Q: The target is the bL25 large ribosomal subunit protein (L25 domain-containing protein) from Actinomycetota.
Target sequence: MEERTLAAAKGRSTGSRESRRLVRAGRVPAIVYGGGEESVLLTVDSQEFERFMRTTPPGERVVSLRFDDGTAMTVTTHQVDRHPFRDYVRHVDFLRTSVS
Starting nanobody, numbered sequentially along the chain: QVQLQQSGGGLVQAGGSLRLSCAASGRTFSTYAMGWFRQAPGKEREFVGGIANVEGGTTYADSVRGRFTISRDDAKATVYLQMNSLKPEDTAVYYCATLKSLYMALMGEGADIWGQGTQVTVSS

Predicted structure:
């Protein structure tokens, strides 16, 4: 099975205004938690995330988040929040997983 | 509906510890993410930390990271806040709440049902 990857960028900015700014800039704000490690705030590219969601069936949504420093983490989508009237993702909660 | 009953709290010297409890009544506690918030006099309510409805899913505000621990006992429908190494600036009314998601709680949103609040006072 081919592993899917998403480029991700770590960040610590919070708040509704910052989240809206990220969305307007083509980023999906997200958090990763679980797996016995501390939670991480991050962003992923909106177009790449939407493609991942379109091409990956529910229940198979495992993806490798790859960061600029060369590190990666394997996650699933735990919650995906979409805008109620527009077709875009406002934020994502990812859950760490060891599934290979 | 879900109702949240808080207990614990009180007065403690700096460096001390307290454990707060938040017991849910009603239905399906195990389906909720739960959070802790606090509000000091004259300040806005702030997020302290939260726990998802999945194992290992916790997040904390930077100001309490490493000192506070959130846990849940689904059999007792209770969420706990263990506060260690307390500082005078931790003095506040603490609230538990149900959360839509941990991300939203970090943004200052997403809390739905609130507990009644409990006072924590940390003396220097």
């Amino acid at each position: 099975m081919e592993e899917r990857t998403l480029a991700a960028a770590k960040g610590r900015s919070t708040g509704s205004r910052e989240s809206r700014r990220l969305v307007r800039a083509g980023r999906v704000p997200a958090i990763v938690y679980g797996g016995g490690e501390e939670s991480v705030l991050l962003t992923v590219d909106s177009q790449e995330f939407e493609r991942f969601m379109r091409t990956t069936p529910p229940g198979e949504r495992v993806v490798s988040l790859r960061f600029d420093d060369g590190t990666a983490m394997t996650v699933t989508t735990h919650q995906v929040d979409r805008h109620p009237f527009r077709d875009y993702v406002r934020h994502v909660d990812f859950l760490r997983t060891s599934v290979s | 509906q879900v109702q949240l009953q808080q207990s614990g709290g009180g007065l403690v010297q700096a460096g001390g510890s307290l454990r707060l409890s938040c017991a849910a009544s009603g239905r399906t506690f195990s389906t909720y993410a739960m959070g802790w918030f606090r509000q000091a006099p004259g300040k806005e309510r702030e997020f302290v930390g939260g726990i998802a409805n999945v194992e290992g899913g916790t997040t904390y505000a930077d100001s309490v990271r490493g000192r506070f621990t959130i846990s849940r006992d689904d059999a007792k429908a209770t969420v706990y806040l263990q506060m260690n190494s307390l500082k005078p600036e931790d003095t506040a009314v603490y609230y538990c709440a149900t959360l839509k998601s941990l991300y939203m709680a970090l943004m200052g949103e997403g809390a739905d049902i609130w507990g009644q609040g409990t006072q924590v006072t940390v003396s220097s």
Every structure and every binding outcome discussed here is a computed prediction, not a measurement. Predict the direction in which serine 101 to arginine plus leucine 102 to tryptophan, both in CDR3, shifts affinity for the target.

A: Downward, by a large predicted margin, so the parent stays as it is. In the parent, the binder's Leu102 rests against the target's Tyr33, while Ser101 only grazes Gln79, His91 and Asp93. With both substitutions, the model finds no placement it can trust. Two much larger side chains may be hard to fit here, but the pair can't show which one matters more.

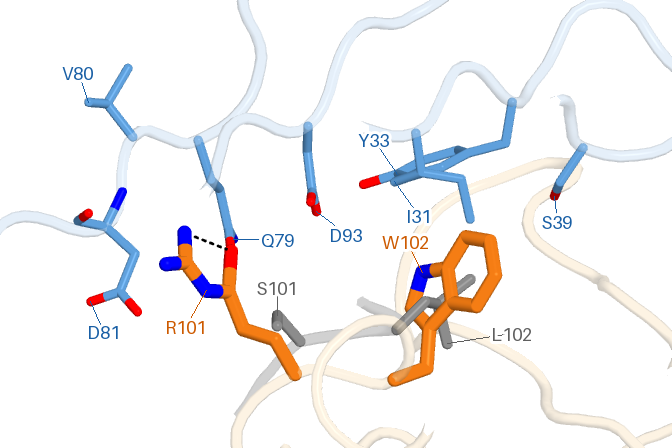
Serine 101 to arginine and leucine 102 to tryptophan, with the old side chains gray, the new ones orange and target residues including Tyr33, Gln79 and Asp93 blue. Only one of the repeated predictions is pictured each time, with dashes for its possible hydrogen bonds; the text goes by what most predictions agree on, which may be fewer bonds.

Q: Where does the mutant with glycine 57 to alanine (CDR2), serine 101 to threonine and methionine 104 to histidine (both CDR3) stand relative to the parent in binding the target?

A: Far behind it, as modelled; the parent is kept. Gly57 lightly meets the target's Tyr33 and Gly34, and Met104 lies against His91. The mutant has no reliable pose, so there are no new contacts to compare, and three simultaneous substitutions leave the cause open.

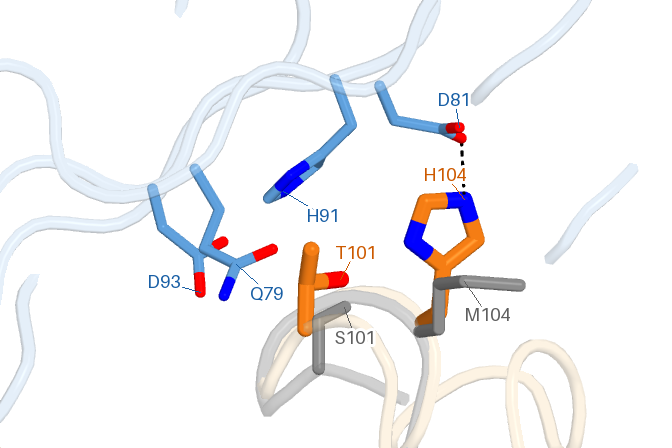
Serine 101 to threonine and methionine 104 to histidine, beside the target's Gln79, Asp81, His91 and Asp93.

Q: Is glycine 57 to alanine, on its own, likely to strengthen binding?

A: No, it is predicted to weaken it greatly, and the parent remains. Gly57 has only that slight contact with the target's Tyr33 and Gly34, and again the model settles on no dependable pose. The added methyl group may be poorly tolerated in this parent, though without a pose that is only an inference.

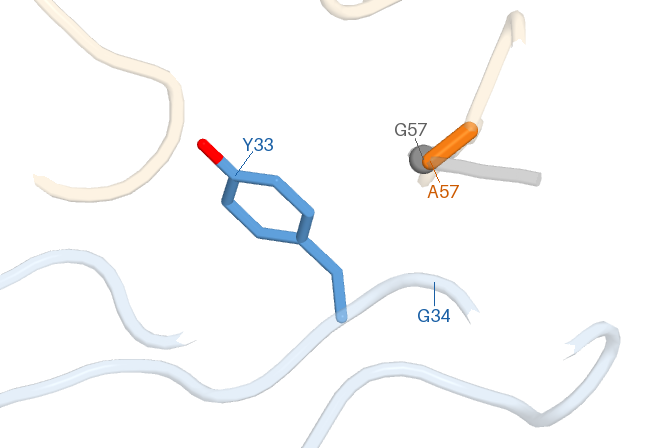
Glycine 57 to alanine, beside the target's Tyr33 and Gly34.

Q: How would alanine 33 to leucine (CDR1), tyrosine 103 to serine and methionine 104 to histidine (both CDR3) change the interaction with the target?

A: They probably wouldn't: predicted binding is about level, and the parent is retained. Tyr103 hydrogen-bonds to the target's Ser19 and covers Pro29, Ala30, Ile31, Leu41 and His91. Ser103 touches only Ala30 and Ile31, but bonds to the backbone of Pro29 and, through its own backbone, to Asp93. His104 keeps the His91 contact and adds a hydrogen bond to Asp81, while Leu33 gains Gln79. Elsewhere, the binder's Arg65 loses its salt bridge with Glu38. Gains and losses may roughly cancel.

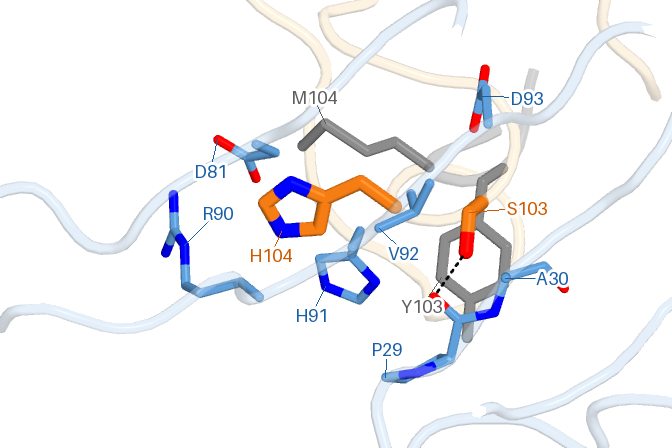
Tyrosine 103 to serine and methionine 104 to histidine, with target residues including Pro29, Asp81, His91 and Asp93.

Q: Tell me whether glycine 57 to aspartate, serine 101 to alanine and tyrosine 103 to aspartate leave the binder binding the target better or worse than the parent.

A: Worse, by a wide predicted margin; the parent is unchanged. Tyr103's broad contacts and its bond to the target's Ser19 have no modelled replacement, because no trustworthy pose emerges. Aspartate at 103 would put negative charge near the target's acidic Asp93, which may be unfavorable, but the three substitutions are not separated.

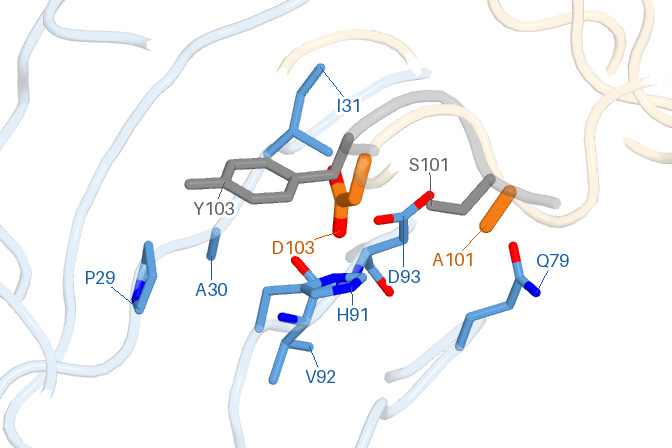
Tyrosine 103 to aspartate and serine 101 to alanine, laid onto the earlier design's pose, near target residues including Pro29, Ile31, His91 and Asp93.

Q: Predict the direction in which tyrosine 103 to serine plus methionine 104 to histidine, without any change at position 33, shifts affinity for the target.

A: Upward; predicted affinity rises, and both substitutions carry forward into a new parent. Ser103 gives up most of tyrosine's contacts but still touches the target's His91. It hydrogen-bonds to Asp93 through both side chain and backbone, and its side chain also reaches the backbone of Val92. His104 lies against Asp81 and His91. Small and polar side chains may suit this polar stretch of the target, though the pair shares the credit.

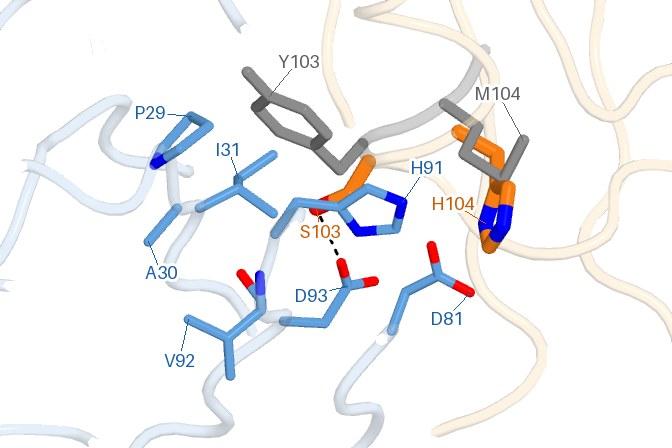
Tyrosine 103 to serine and methionine 104 to histidine, with target residues including Asp81, His91, Val92 and Asp93.

Q: Where does the mutant with serine 101 to threonine alone stand relative to this new parent in binding the target?

A: Far behind in the prediction, so Ser101 stays. Yet Thr101 makes fuller contact with the target's Gln79, His91 and Asp93 than serine's light touch, and the binder's Thr59 gains a hydrogen bond to Ser39. These contacts don't explain the result.

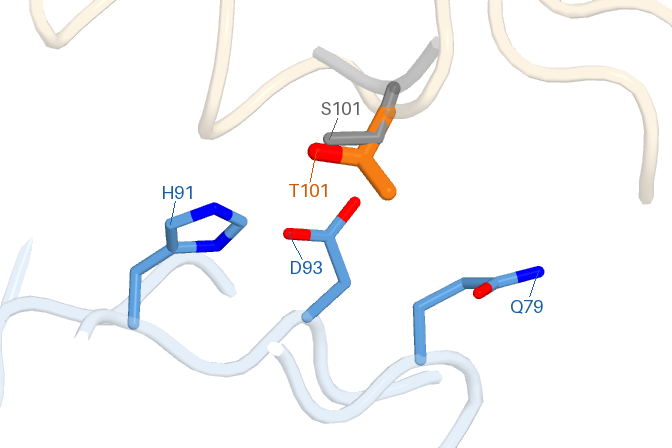
Serine 101 to threonine, beside the target's Gln79, His91 and Asp93.

Q: Is leucine 99 to valine, in CDR3, likely to strengthen binding?

A: Yes, it is predicted to, and Val99 joins the parent. Neither side chain has a steady contact with the target. The one gain is nearby, where Leu102's backbone now hydrogen-bonds to the target's Asp93. The effect is therefore probably indirect, perhaps because a slightly smaller side chain lets the loop settle differently.

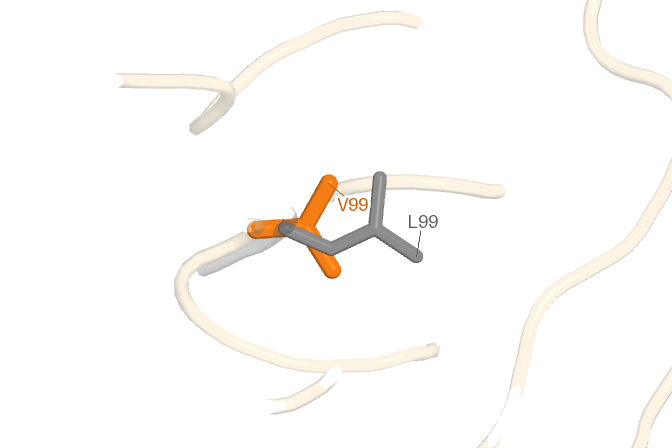
Leucine 99 to valine, with no target residue close enough to be drawn.

Q: How would alanine 33 to leucine, as a single substitution, change the interaction with the target?

A: It would weaken it, according to the prediction, and Ala33 is kept. Alanine has no steady target contact, whereas Leu33 reaches Gln79. Binder residues Val54, Gly56 and Ser103 also gain contacts with Tyr33, Gly34 and the backbone of Pro29. Against that, Glu55 loses its hydrogen bond to the backbone of Gly35, and Thr58's backbone loses one to Ser39. The lost polar contacts may outweigh the extra apolar surface.

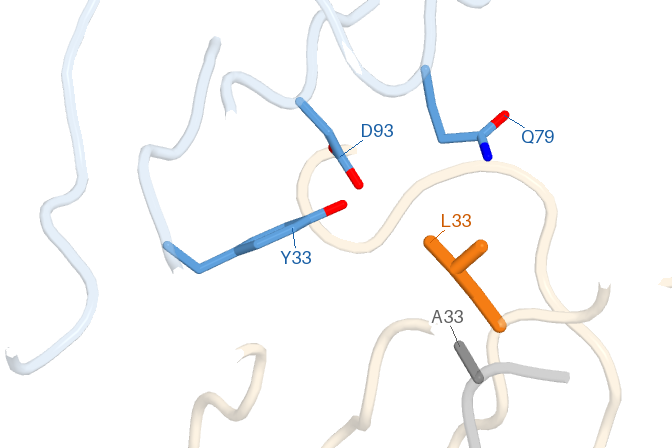
Alanine 33 to leucine, beside the target's Tyr33, Gln79 and Asp93.

Q: Tell me whether serine 101 to threonine, now with Val99 present, leaves the binder binding the target better or worse than the parent.

A: Worse, again by a large predicted margin, so serine remains. Both side chains rest on the target's Gln79. What disappears is next door: Leu102's backbone bond to Asp93 and Ser103's bond to the backbone of Val92. Threonine's extra bulk may disturb its neighbors in this parent.

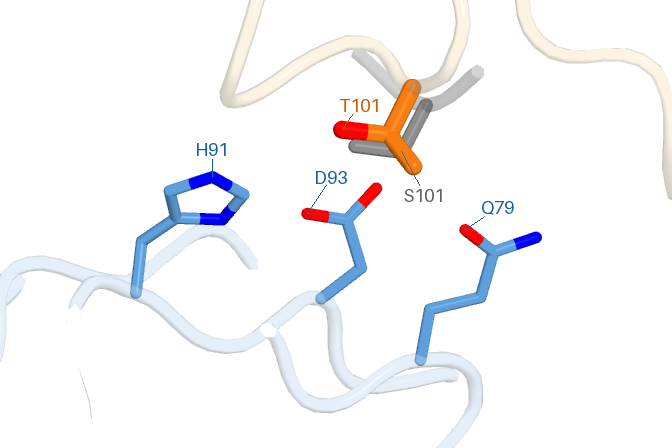
Serine 101 to threonine, beside the target's Gln79, His91 and Asp93.

Q: Predict the direction in which glycine 57 to alanine plus leucine 106 to valine, the latter in CDR3, shifts affinity for the target.

A: Downward, and far, in the prediction; neither is kept. The contacts look respectable. Ala57 sits more firmly on the target's Tyr33 than glycine did. Val106 keeps leucine's contact with Thr14 and its backbone hydrogen bond with Gly15, and adds Leu41. The binder's Val54 does lose His78, but that hardly accounts for so large a drop.

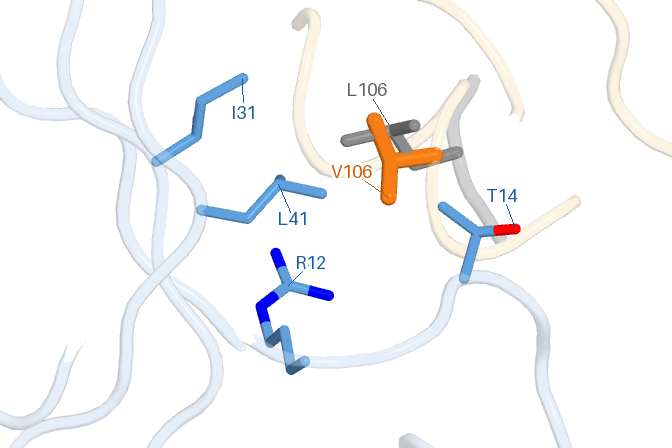
Leucine 106 to valine, beside the target's Arg12, Thr14, Ile31 and Leu41.

Q: Where does the mutant with those same two substitutions plus alanine 33 to leucine stand relative to the same parent in binding the target?

A: Ahead of it, as predicted, and all three carry forward. Leu33 covers the target's Gln79, Ala57 meets Tyr33, and Val106 touches Thr14 and Leu41 while losing the bond with Gly15. Ser101 now hydrogen-bonds to Asp93, and Ser103 to Arg12. Only Leu33 separates this mutant from the previous one, so it makes the difference in this setting, although alone it was predicted to hurt. Its value seems to depend on its partners.

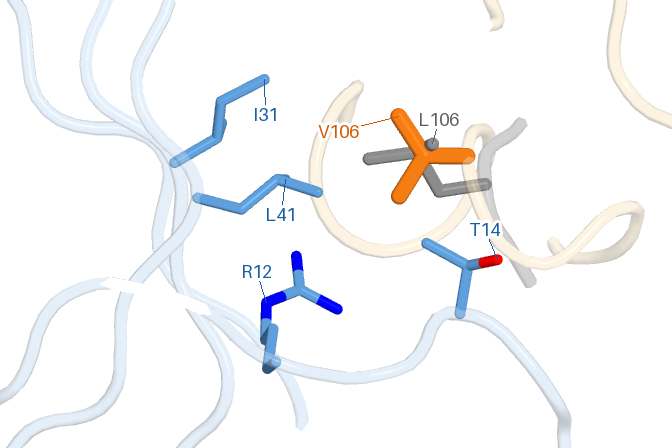
Leucine 106 to valine, beside the target's Arg12, Thr14, Ile31 and Leu41.

Q: Is glutamate 55 to glutamine (CDR2) together with serine 103 back to tyrosine likely to strengthen binding?

A: No, it is predicted to weaken it severely, and the parent stands. Gln55 keeps glutamate's hydrogen bond to the backbone of the target's Gly35 and adds contact with Leu95. Tyr103 recovers Ser19, Pro29 and Leu41, but loses serine's hydrogen bonds to Arg12, to His91 and to the backbone of Pro29 and Ala30. Leu33 also comes off Gln79. The bulky ring may cost more polar contacts than it repays, though the pair leaves some doubt.

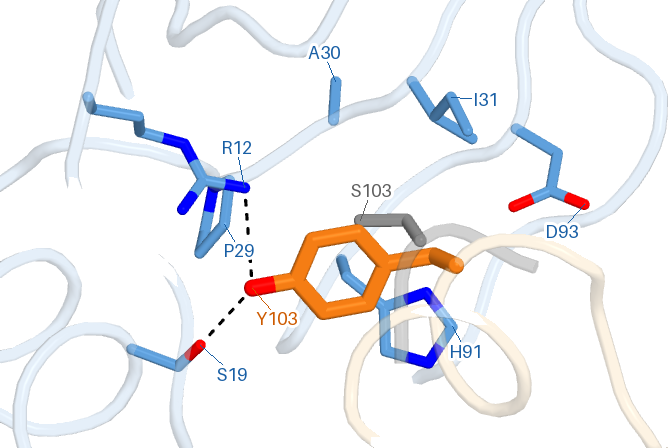
Serine 103 to tyrosine, with target residues including Arg12, Ser19, Pro29, His91 and Asp93.

Q: How would serine 101 to threonine change the interaction with the target in the parent that carries Leu33, Ala57 and Val106?

A: It would strengthen it, by prediction, and Thr101 carries forward. Serine's hydrogen bond to the target's Asp93 gives way to contact with Gln79, His91 and Asp93 together, while the binder's Met107 leaves His91. The same substitution was predicted to be far worse in two earlier parents, so the altered surroundings probably decide whether the extra methyl group helps.

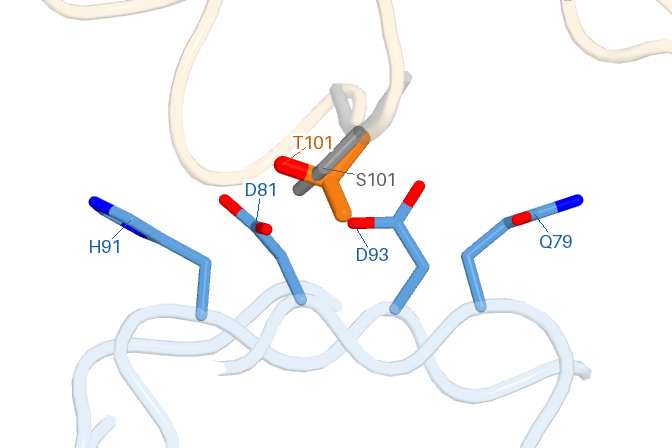
Serine 101 to threonine, beside the target's Gln79, Asp81, His91 and Asp93.

Q: Tell me whether serine 103 to tyrosine, by itself, leaves the binder binding the target better or worse than the parent.

A: Worse, by a large predicted margin; Ser103 is kept. Tyrosine regains Ser19 and a broad apolar contact, and the binder's Glu109 bonds to Ser16. The hydrogen bonds to Arg12 vanish, however, and Leu33 loses Gln79 again. With glutamate 55 untouched, tyrosine alone is enough for a large predicted loss, plausibly because its size displaces the polar contacts.

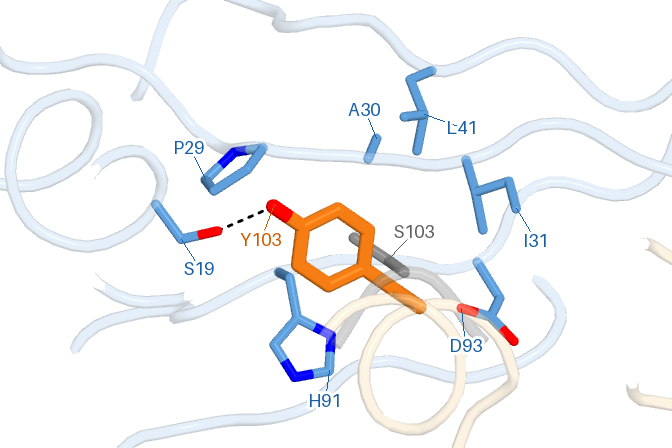
Serine 103 to tyrosine, with target residues including Ser19, Ile31, Leu41, His91 and Asp93.

Q: Predict the direction in which asparagine 53 to aspartate (CDR2) plus leucine 102 to tyrosine (CDR3) shifts affinity for the target.

A: Downward; predicted affinity drops, and the parent is unchanged. Asp53 keeps asparagine's hydrogen bond to the target's His78. Tyr102 keeps Tyr33 and the backbone bond to Asp93, and adds Ile31. The losses fall in CDR2, where Ala57 leaves Tyr33 and Thr59 gives up Ile31 and its bond to Ser39. The larger ring may push that loop aside, but two substitutions are in play.

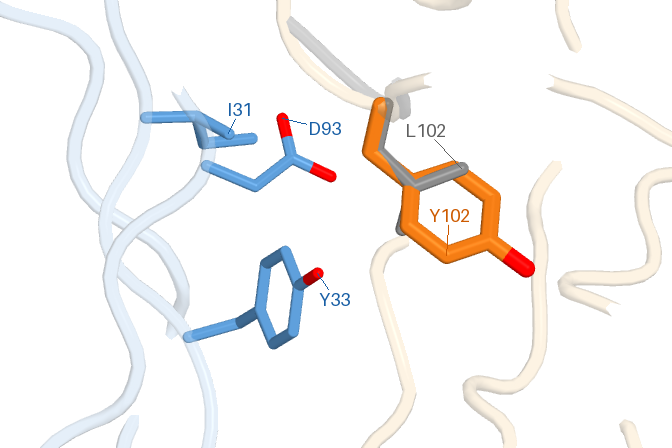
Leucine 102 to tyrosine, beside the target's Ile31, Tyr33 and Asp93.

Q: Where does the mutant with asparagine 53 to proline and glutamate 55 to valine stand relative to the parent in binding the target?

A: Far behind, as modelled, so both original residues stay. Pro53 merely brushes the target's His78, where asparagine hydrogen-bonds to it. Val55 gains Leu95 but loses glutamate's bond to the backbone of Gly35, and neighboring Val54 loses both His78 and Leu95. Neither new side chain can form hydrogen bonds, a likely part of the cost, though their shares can't be divided.

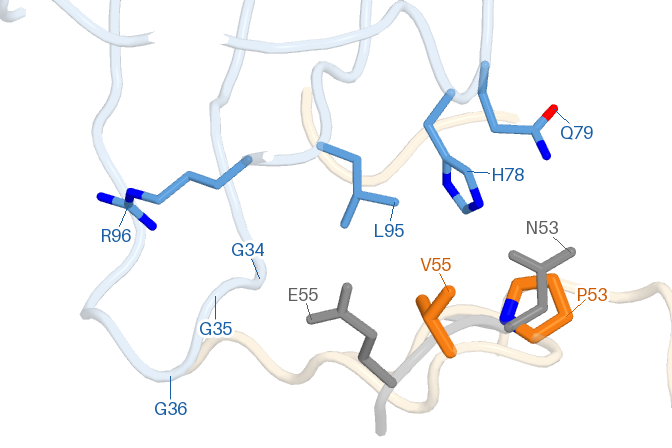
Glutamate 55 to valine and asparagine 53 to proline, with target residues including Gly35, His78, Gln79 and Leu95.

Q: Is leucine 102 to tyrosine, without the change at position 53, likely to strengthen binding?

A: No, it probably weakens it, by prediction, and Leu102 stays. Tyr102 again adds the target's Ile31 while keeping Tyr33 and the backbone bond to Asp93. Ala57 still loses Tyr33, and Thr59 loses Ile31. The extra size may therefore disturb CDR2 even with Asn53 in place.

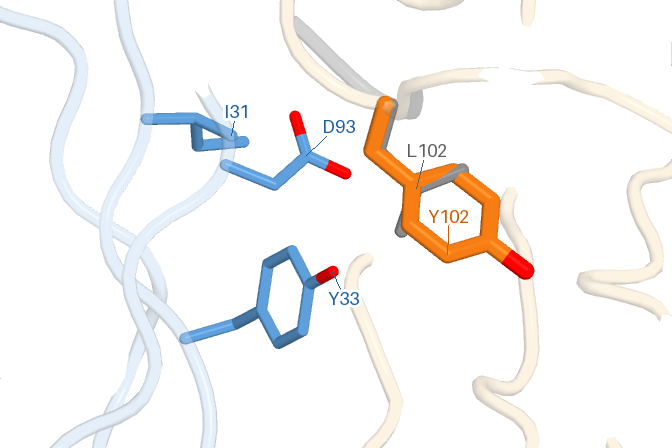
Leucine 102 to tyrosine, beside the target's Ile31, Tyr33 and Asp93.

Q: Which design is best overall?

A: The parent completed by threonine 101, predicted to bind far better than the starting nanobody. It carries leucine 33, alanine 57, valine 99, threonine 101, serine 103, histidine 104 and valine 106.
Final sequence: QVQLQQSGGGLVQAGGSLRLSCAASGRTFSTYLMGWFRQAPGKEREFVGGIANVEGATTYADSVRGRFTISRDDAKATVYLQMNSLKPEDTAVYYCATVKTLSHAVMGEGADIWGQGTQVTVSS

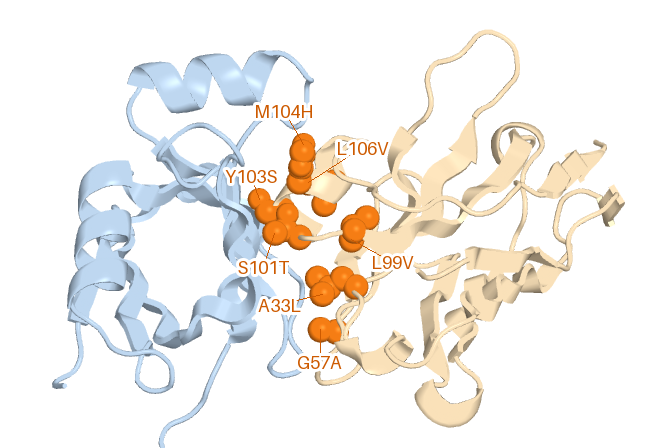
The whole final complex, with the target pale blue, the binder pale orange and the side chains that differ from the start shown as orange spheres.

Q: What does this target want from a binder?

A: The predictions favor a compact, mostly polar CDR3 center flanked by small apolar contacts. Position 103 matters most clearly: serine bonds with Arg12, His91, Asp93 and the backbone of Pro29 and Ala30, and returning to tyrosine is predicted to be costly. Histidine 104 suits the area around Asp81 and His91, but it was never tested apart from other substitutions. At 102, leucine fits against Tyr33; tyrosine is predicted to be worse, and tryptophan appeared only in a failed pair.

In CDR2, keep side chains that can hydrogen-bond at 53, facing His78, and at 55, facing the backbone of Gly35. Proline and valine there lose those bonds, though they were tried only together. Val54, on His78 and Leu95, and Thr59, on Ile31 and Ser39, support the same edge.

Leucine 33, alanine 57 and valine 106 are favored as a set, not as independent improvements: leucine 33 alone, alanine 57 alone, and alanine 57 with valine 106 were all predicted to be worse. Threonine 101 likewise is favored only once that set is present. Avoid bulk at 102 and 103, and retest small substitutions whenever their neighbors change.